SpoIIAA-like protein and a nanobody: questions and answers on interface mutations

The target is a SpoIIAA-like protein from Gammaproteobacteria; the sequence shown may be one domain of it. The binder is a nanobody, and each chain is numbered sequentially as shown.

Target sequence: MIKHQVTFREQGFFELTFIGEVTIDEVIRVYSSCFEHPDFRLGSSYLCDYRRGFPNVDLRDMETLASFAQKITQFATRKYRIAALAQNPLELEFFEIWRQFSVRIANEEFETFSDYEQAVKWLTQ

Starting nanobody, the first reference: QVQLQESGGGLVQPGGSLRLSCAASGTTLSDLSNGWYRQAPGKERELVASIGYLDITRYAESVEGRFTISRDNVKNTLYLQMNSLKPEDTAMYYCRDHIRKSWGQGTQVTVSS

Predicted complex (target, then binder):
Amino acid sequence: MIKHQVTFREQGFFELTFIGEVTIDEVIRVYSSCFEHPDFRLGSSYLCDYRRGFPNVDLRDMETLASFAQKITQFATRKYRIAALAQNPLELEFFEIWRQFSVRIANEEFETFSDYEQAVKWLTQ
Amino acid sequence: QVQLQESGGGLVQPGGSLRLSCAASGTTLSDLSNGWYRQAPGKERELVASIGYLDITRYAESVEGRFTISRDNVKNTLYLQMNSLKPEDTAMYYCRDHIRKSWGQGTQVTVSS
């Protein structure tokens, strides 16, 4: 049973809602479902909502995610944005570590937010 | 630009098996996401199976356990092994490259006694 949700919002971004512990396979699977979506375009932006979820990934998993992101950007002609939405301090610390990995990914902009409306404003500017 | 050509469809009895192939040309299949879809008369096209990065697969509930998606990077071909076929599997089957948003022309699968 799929516990994570994918929604394409009318403002033009994918909202990924994660529930519970989130493994590397689940992250890849959720992003891959976006590629199947009729509204998917290269350069799509994402709101990753972890307010009800918690990443369970280690440093090797982060390397795999970076490789995944780099393959996606090979097809993109413009920057895409990923907003991580989290309220738990441990998750915010996790995403700060991810930010350090993300600098190696061309055409990806990454930011962390605790407020939904601020995340959406950043994704759509 | 990728061009996709499906083959391997046909008429088969219930309980039978077929293996569909989707040959890609013009460029290689994306290793990010590819899929098989089907469309029965009067129905919407629906996802049957997908294969993504690191060969992570997904299946429609109606085919899970009976169908297997795979790909062969050397032959630049996407496959769908269909076992234990049922009359409700009758449809035109299409392959897709999700990243390039490309479709094949389809191959007919008919399951009938």

Every structure here, and every direction of change in binding, is computed; none has been confirmed by measurement.

1. If the nanobody carried L32D, in CDR1, would its predicted binding to the target get stronger? Result: No, it would weaken sharply, by prediction, and the reference stays as it is. In the reference, L32 sits among the target's F68, K71, I72 and F75. With D32 the complex can't be modelled with confidence, so no new contacts can be read. Probably a charged side chain is a poor replacement for leucine on a largely nonpolar patch.

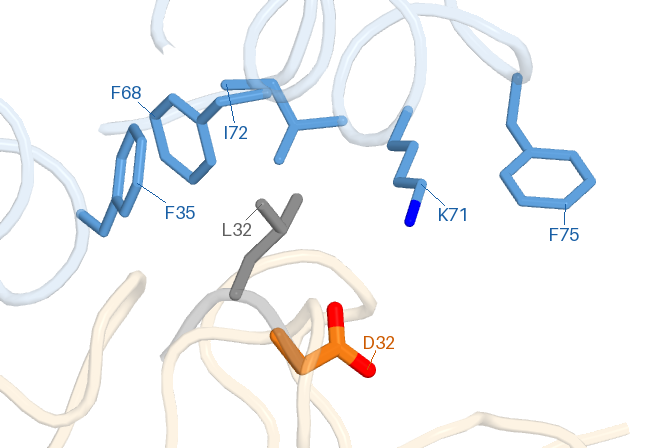
L32D with the target's F35, F68, K71, I72 and F75; the old side chain is gray, the new one orange and the target's residues blue. The close-ups each come from a single predicted structure, whose polar contacts are dashed; the text counts only contacts that most of the models share.

2. Is complex formation with the target predicted to be favoured or disfavoured by Y53S+R58N, both in CDR2? Result: Strongly disfavoured, by prediction, so the reference is kept. Y53 lies against the target's I28, F68 and K71, while R58 forms a salt bridge with the target's E36. The mutant has no reliable modelled pose. Serine lacks the aromatic ring and asparagine lacks the charge, so either loss may matter; the pair can't say which.

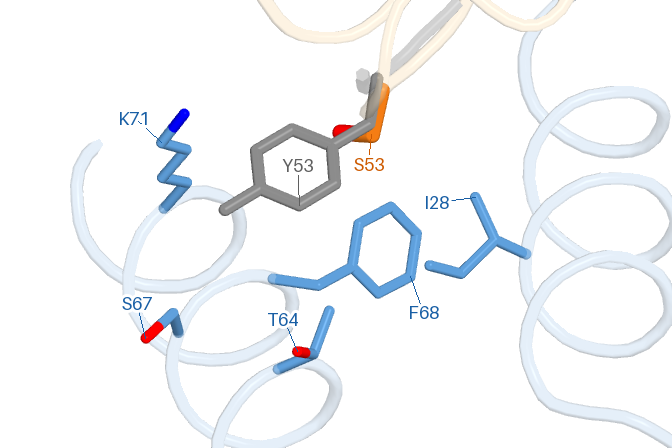
Y53S with the target's I28, T64, S67, F68 and K71.

3. Characterise the predicted binding outcome of I56L+K101Q, in CDR2 and CDR3. Result: Improved binding, by prediction, and this mutant becomes the reference. L56 keeps the contacts I56 has with the target's D25, I28 and R29. K101 hydrogen-bonds to the backbone of the target's P38 and F40 but lies near R41, another positive charge; Q101 only grazes F40 and R41. Relief of that repulsion may help, though the two mutations are not separated.

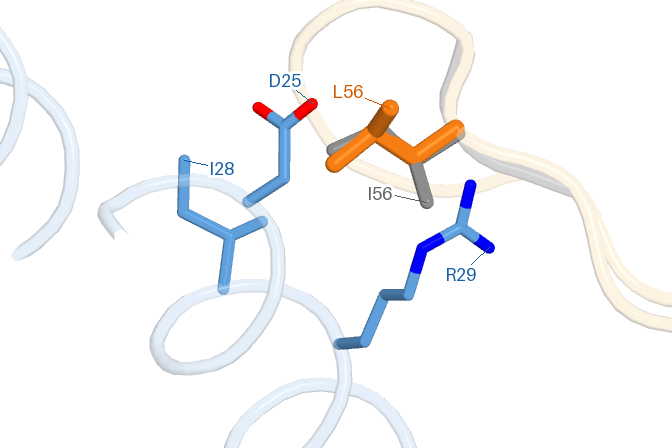
I56L with the target's D25, I28 and R29.

4. Should Y53F+R58P, both in CDR2, be avoided? Result: Yes, predicted binding drops, and the reference stays. F53 still covers the target's I28, F68 and K71, and adds S67. P58 has no lasting contact, so the salt bridge from R58 to the target's E36 is gone. L56 also loses D25, and the backbone of T57 loses its hydrogen bond to R29. The missing charge pair is a likely contributor, but the loss of tyrosine's hydroxyl can't be excluded.

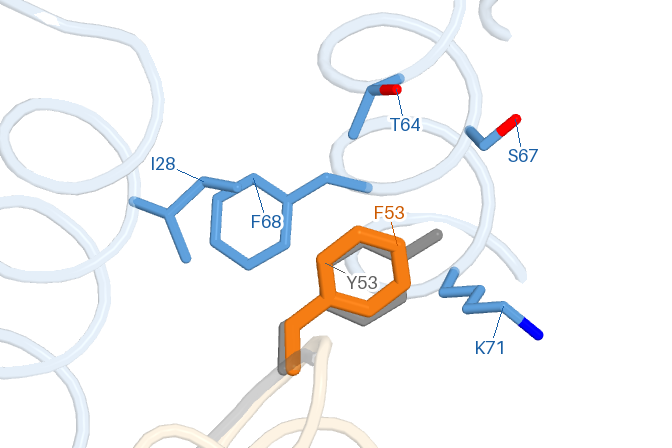
Y53F with the target's I28, T64, S67, F68 and K71.

5. Would S50H+Y53R, both in CDR2, strengthen how the nanobody is predicted to grip the target? Result: No, the predicted grip weakens greatly, and the reference is unchanged. S50 hydrogen-bonds to the target's E36, and Y53 rests on I28, F68 and K71. The model finds no trustworthy arrangement for the mutant. R53 would bring positive charge towards K71, which may be unfavourable, but the share of each mutation is unknown.

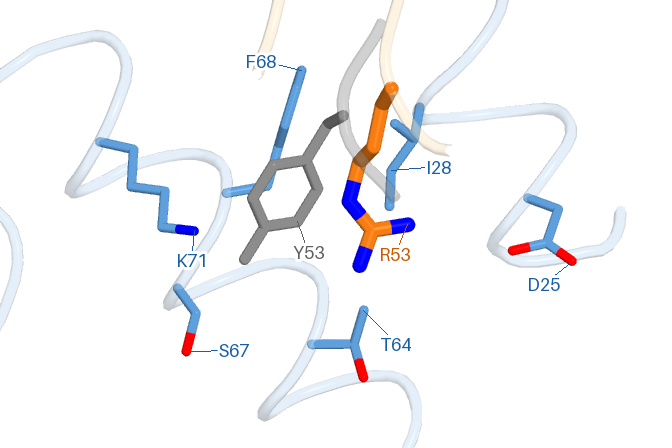
Y53R with the target's D25, I28, T64, S67, F68 and K71.

6. If the nanobody carried T57N, in CDR2, would its predicted binding get stronger? Result: No, it would stay about the same, by prediction, and the mutation is not carried forward. The backbone at position 57 hydrogen-bonds to the target's R29 before and after, while nearby L54 loses its contact with I28. Since the bond comes from the backbone, the side chain probably has limited influence here.

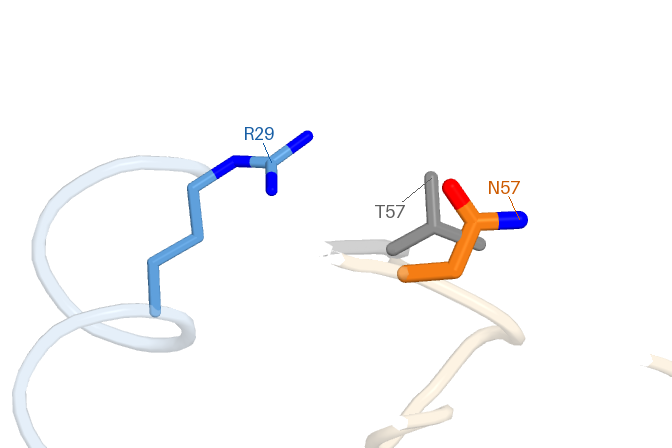
T57N with the target's R29.

7. Is complex formation predicted to be favoured or disfavoured by Q101D, in CDR3? Result: Disfavoured, by prediction, so the reference holds. Q101 makes only light contact with the target's F40 and R41, and D101 makes none that lasts. In CDR2, L54 loses I28, and L56 loses D25 and I28. An acid might seem suited to R41, yet no salt bridge appears in the model; the contacts don't show why.

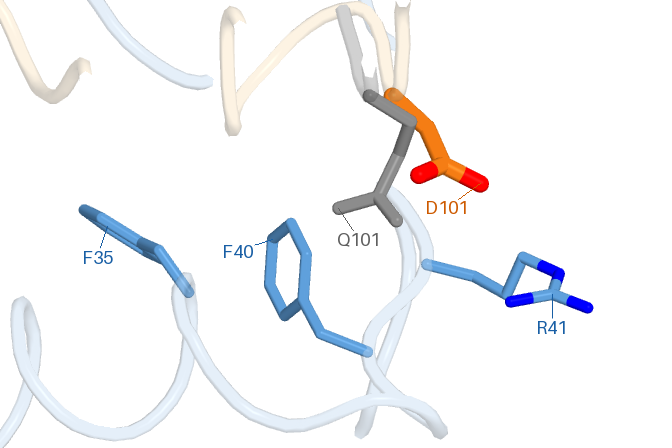
Q101D with the target's F35, F40 and R41.

8. Characterise the predicted binding outcome of T57A+H98W, in CDR2 and CDR3. Result: Severely impaired binding, by prediction, and the reference remains. The backbone of T57 hydrogen-bonds to the target's R29, and H98 lies on F35 and E36. The mutant's pose is too uncertain to read. Tryptophan's bulk may be hard to fit at position 98, but the pair leaves this unproven.

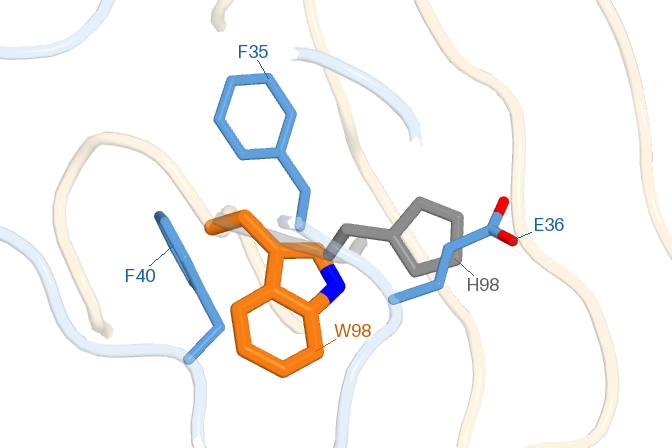
H98W with the target's F35, E36 and F40.

9. Should S33K, in CDR1, be avoided? Result: Yes, predicted binding drops, and the reference stays. S33 touches the target's F35. K33 does more: it reaches S32, F35 and E36, hydrogen-bonds to the backbone of S32 and forms a salt bridge with E36. However, S50 loses its own hydrogen bond to E36. The new contacts apparently don't make up for the disturbance, though the contacts alone don't fully explain the drop.

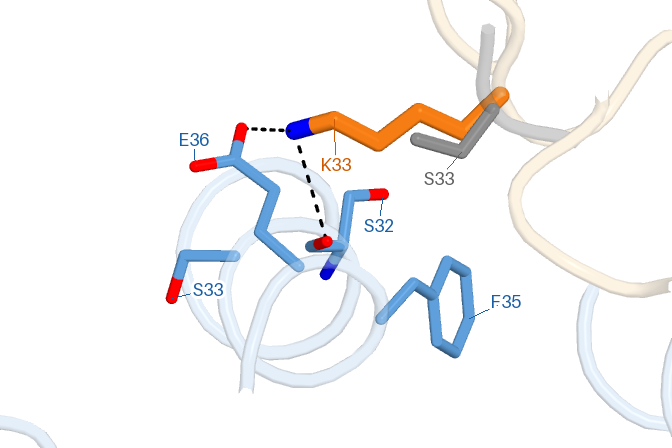
S33K with the target's S32, S33, F35 and E36.

10. Would S50Y, in CDR2, strengthen how the nanobody is predicted to grip the target? Result: No, the predicted grip weakens, and the reference is kept. S50's hydrogen bond to the target's E36 gives way to faint contact with S32 and E36. Elsewhere, D31 no longer rests on K71, L54 leaves I28 and L56 leaves D25. Tyrosine is much larger than serine, and its size may push neighbouring contacts out of place.

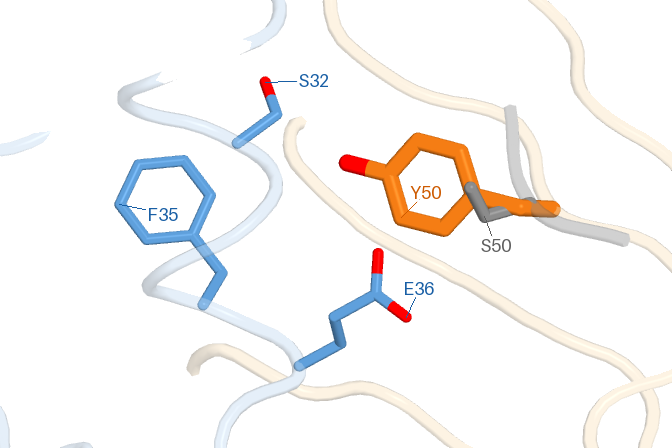
S50Y with the target's S32, F35 and E36.

11. If the nanobody carried D31E, in CDR1, would its predicted binding get stronger? Result: No, it would stay about the same, by prediction, so the reference keeps D31. D31 both lies against the target's K71 and forms a salt bridge with it; E31 keeps the salt bridge but not the packing. The shared negative charge probably accounts for the small effect.

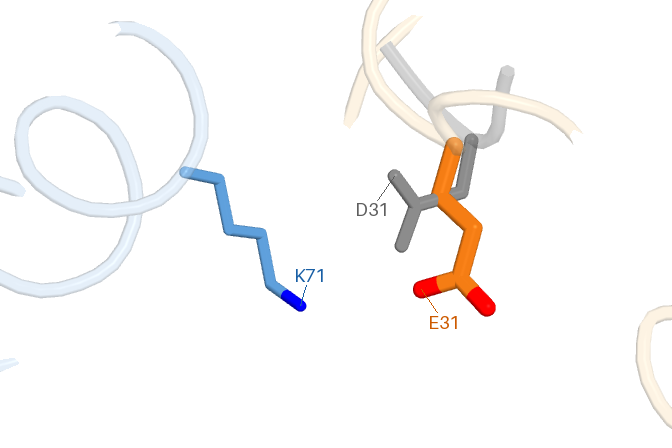
D31E with the target's K71.

12. Is complex formation predicted to be favoured or disfavoured by Q101Y, in CDR3? Result: Neither; predicted formation is essentially unaffected, and the reference retains Q101. In place of Q101's light touch, Y101 covers the target's F40, R41 and L42 and hydrogen-bonds to the backbone of L42. Meanwhile L54 loses I28 and L56 loses D25. Gains in CDR3 may be offset by these losses in CDR2.

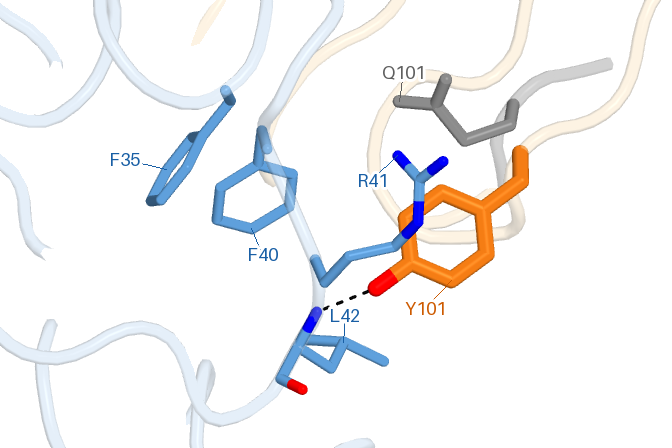
Q101Y with the target's F35, F40, R41 and L42.

13. Characterise the predicted binding outcome of H98N, in CDR3. Result: Improved binding, by prediction, and N98 enters the reference. Like H98, N98 sits on the target's F35 and E36. Framework residue L47 and CDR2 residue S50 now also press against E36. The smaller asparagine may let these neighbours come closer.

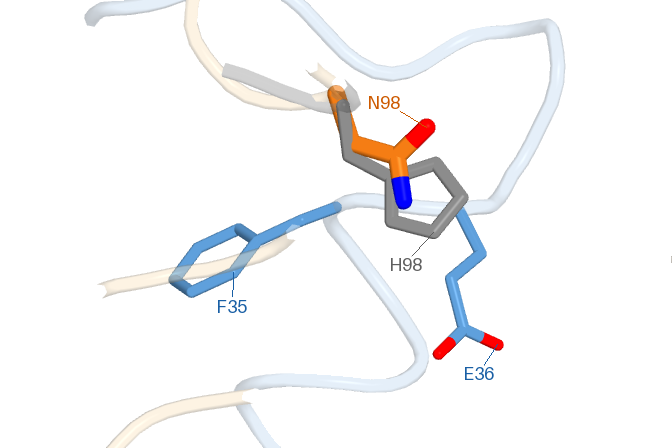
H98N with the target's F35 and E36.

14. Should G52A, in CDR2, be avoided? Result: No, it boosts predicted binding, and the reference now carries A52. G52 has no lasting contact with the target, while A52 just reaches S32. L47 and S50 lose their packing against E36. The added methyl group may help a little at S32, but the contacts don't clearly account for the gain.

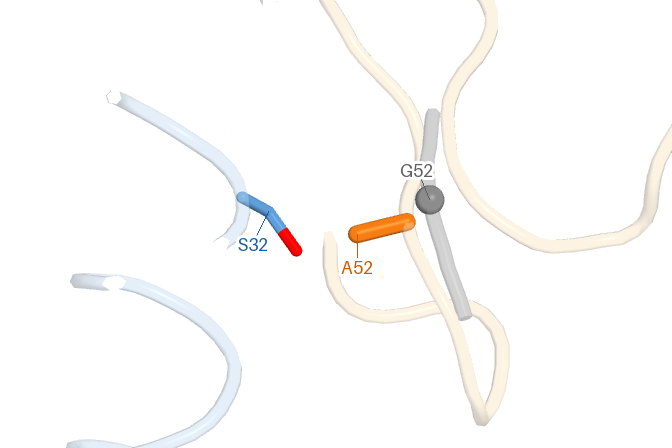
G52A with the target's S32.

15. Would A52V+R58K, both in CDR2, strengthen how the nanobody is predicted to grip the target? Result: Yes, the predicted grip strengthens, and both mutations join the reference. V52 settles more fully on the target's S32 than A52 does, and K58 keeps the salt bridge that R58 makes with E36. Valine's extra size probably aids the contact at S32, but the pair doesn't show how much each mutation contributes.

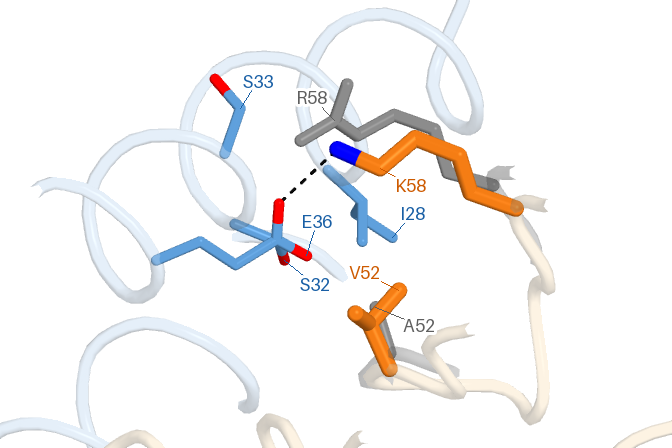
A52V and R58K with the target's I28, S32, S33 and E36.

16. If the nanobody carried S33R+L56D, in CDR1 and CDR2, would its predicted binding get stronger? Result: No, it would weaken greatly, by prediction, and the reference is unchanged. S33 touches the target's F35, and L56 lies on D25, I28 and R29. No dependable pose emerges for the mutant. D56 would place a negative charge near D25, a plausible source of repulsion, but R33 may contribute too.

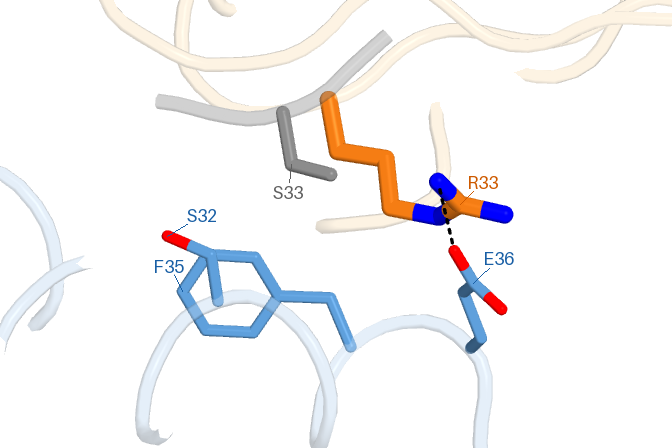
S33R with the target's S32, F35 and E36.

17. Is complex formation predicted to be favoured or disfavoured by L56E, in CDR2? Result: Strongly disfavoured, by prediction, so L56 stays in the reference. E56 forms a salt bridge with the target's R29 but sits close to the like charge of D25, and the packing of L56 on I28 is lost. L54 also loses I28 and T64. The new salt bridge evidently doesn't compensate in the model, probably because nonpolar contact is lost and D25 repels.

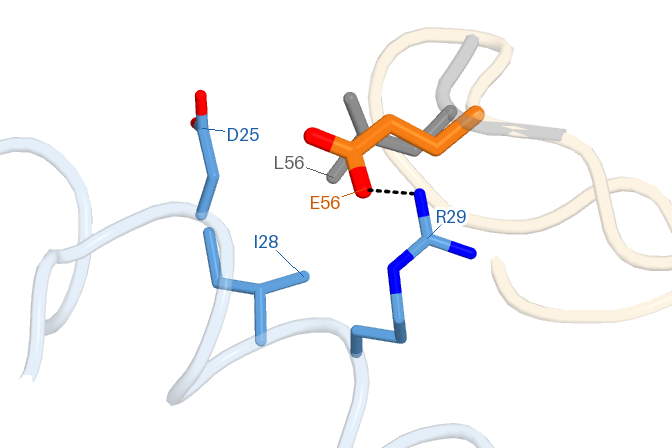
L56E with the target's D25, I28 and R29.

18. Characterise the predicted binding outcome of D31Q+S33L, both in CDR1. Result: Severely impaired binding, by prediction, and the reference stands. Q31 still lies on the target's K71 but can't keep D31's salt bridge. L33 touches F35, as S33 does, and adds E36. Losing the charge pair probably hurts, but the surviving contacts don't explain so large a fall, and the mutations aren't separated.

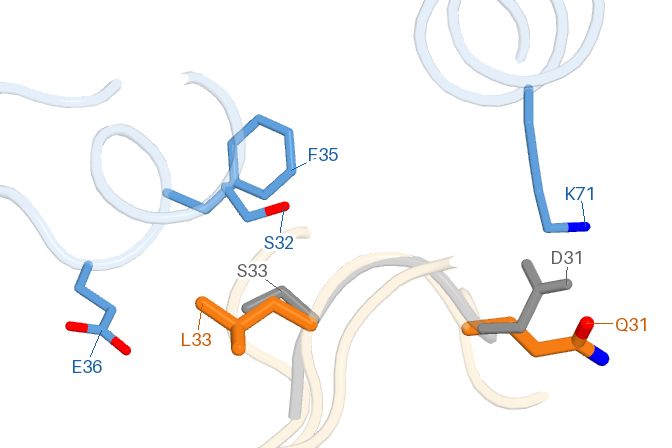
D31Q and S33L with the target's S32, F35, E36 and K71.

The overall best is the mutant from question 15. It differs from the start by G52V, I56L, R58K, H98N and K101Q, and is predicted to bind far more strongly. Its interface is modelled with confidence.

Final nanobody: QVQLQESGGGLVQPGGSLRLSCAASGTTLSDLSNGWYRQAPGKERELVASIVYLDLTKYAESVEGRFTISRDNVKNTLYLQMNSLKPEDTAMYYCRDNIRQSWGQGTQVTVSS

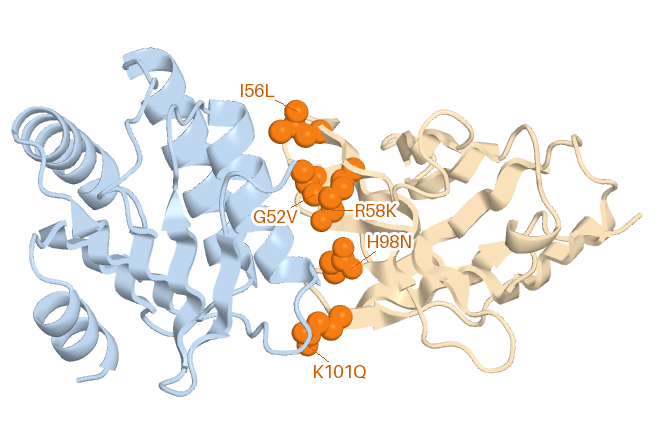
The whole final complex, with the target pale blue, the nanobody pale orange and the side chains that differ from the start as orange spheres.

What does this target want from a binder? The predictions favor leucine at 32, against the target's F68, K71, I72 and F75, and a nonpolar side chain at 56, over I28. They favor an acid at 31 for K71 and, less certainly because every test was paired, a base at 58 for E36. Y53 also looks valuable over I28, F68 and K71, though its replacements were never tested alone. Serine suits 33 and 50 better than the larger side chains tried, some of them only in pairs. Position 52 accepts a small nonpolar group beside S32, and asparagine is preferred to histidine at 98. At 101, glutamine and tyrosine do about equally well. At 57 the backbone makes the contact, and asparagine is tolerated. The predictions advise against acids at 32, 56 and 101, and against bulk at 50. An added salt bridge is no guarantee of a gain, as S33K and L56E show.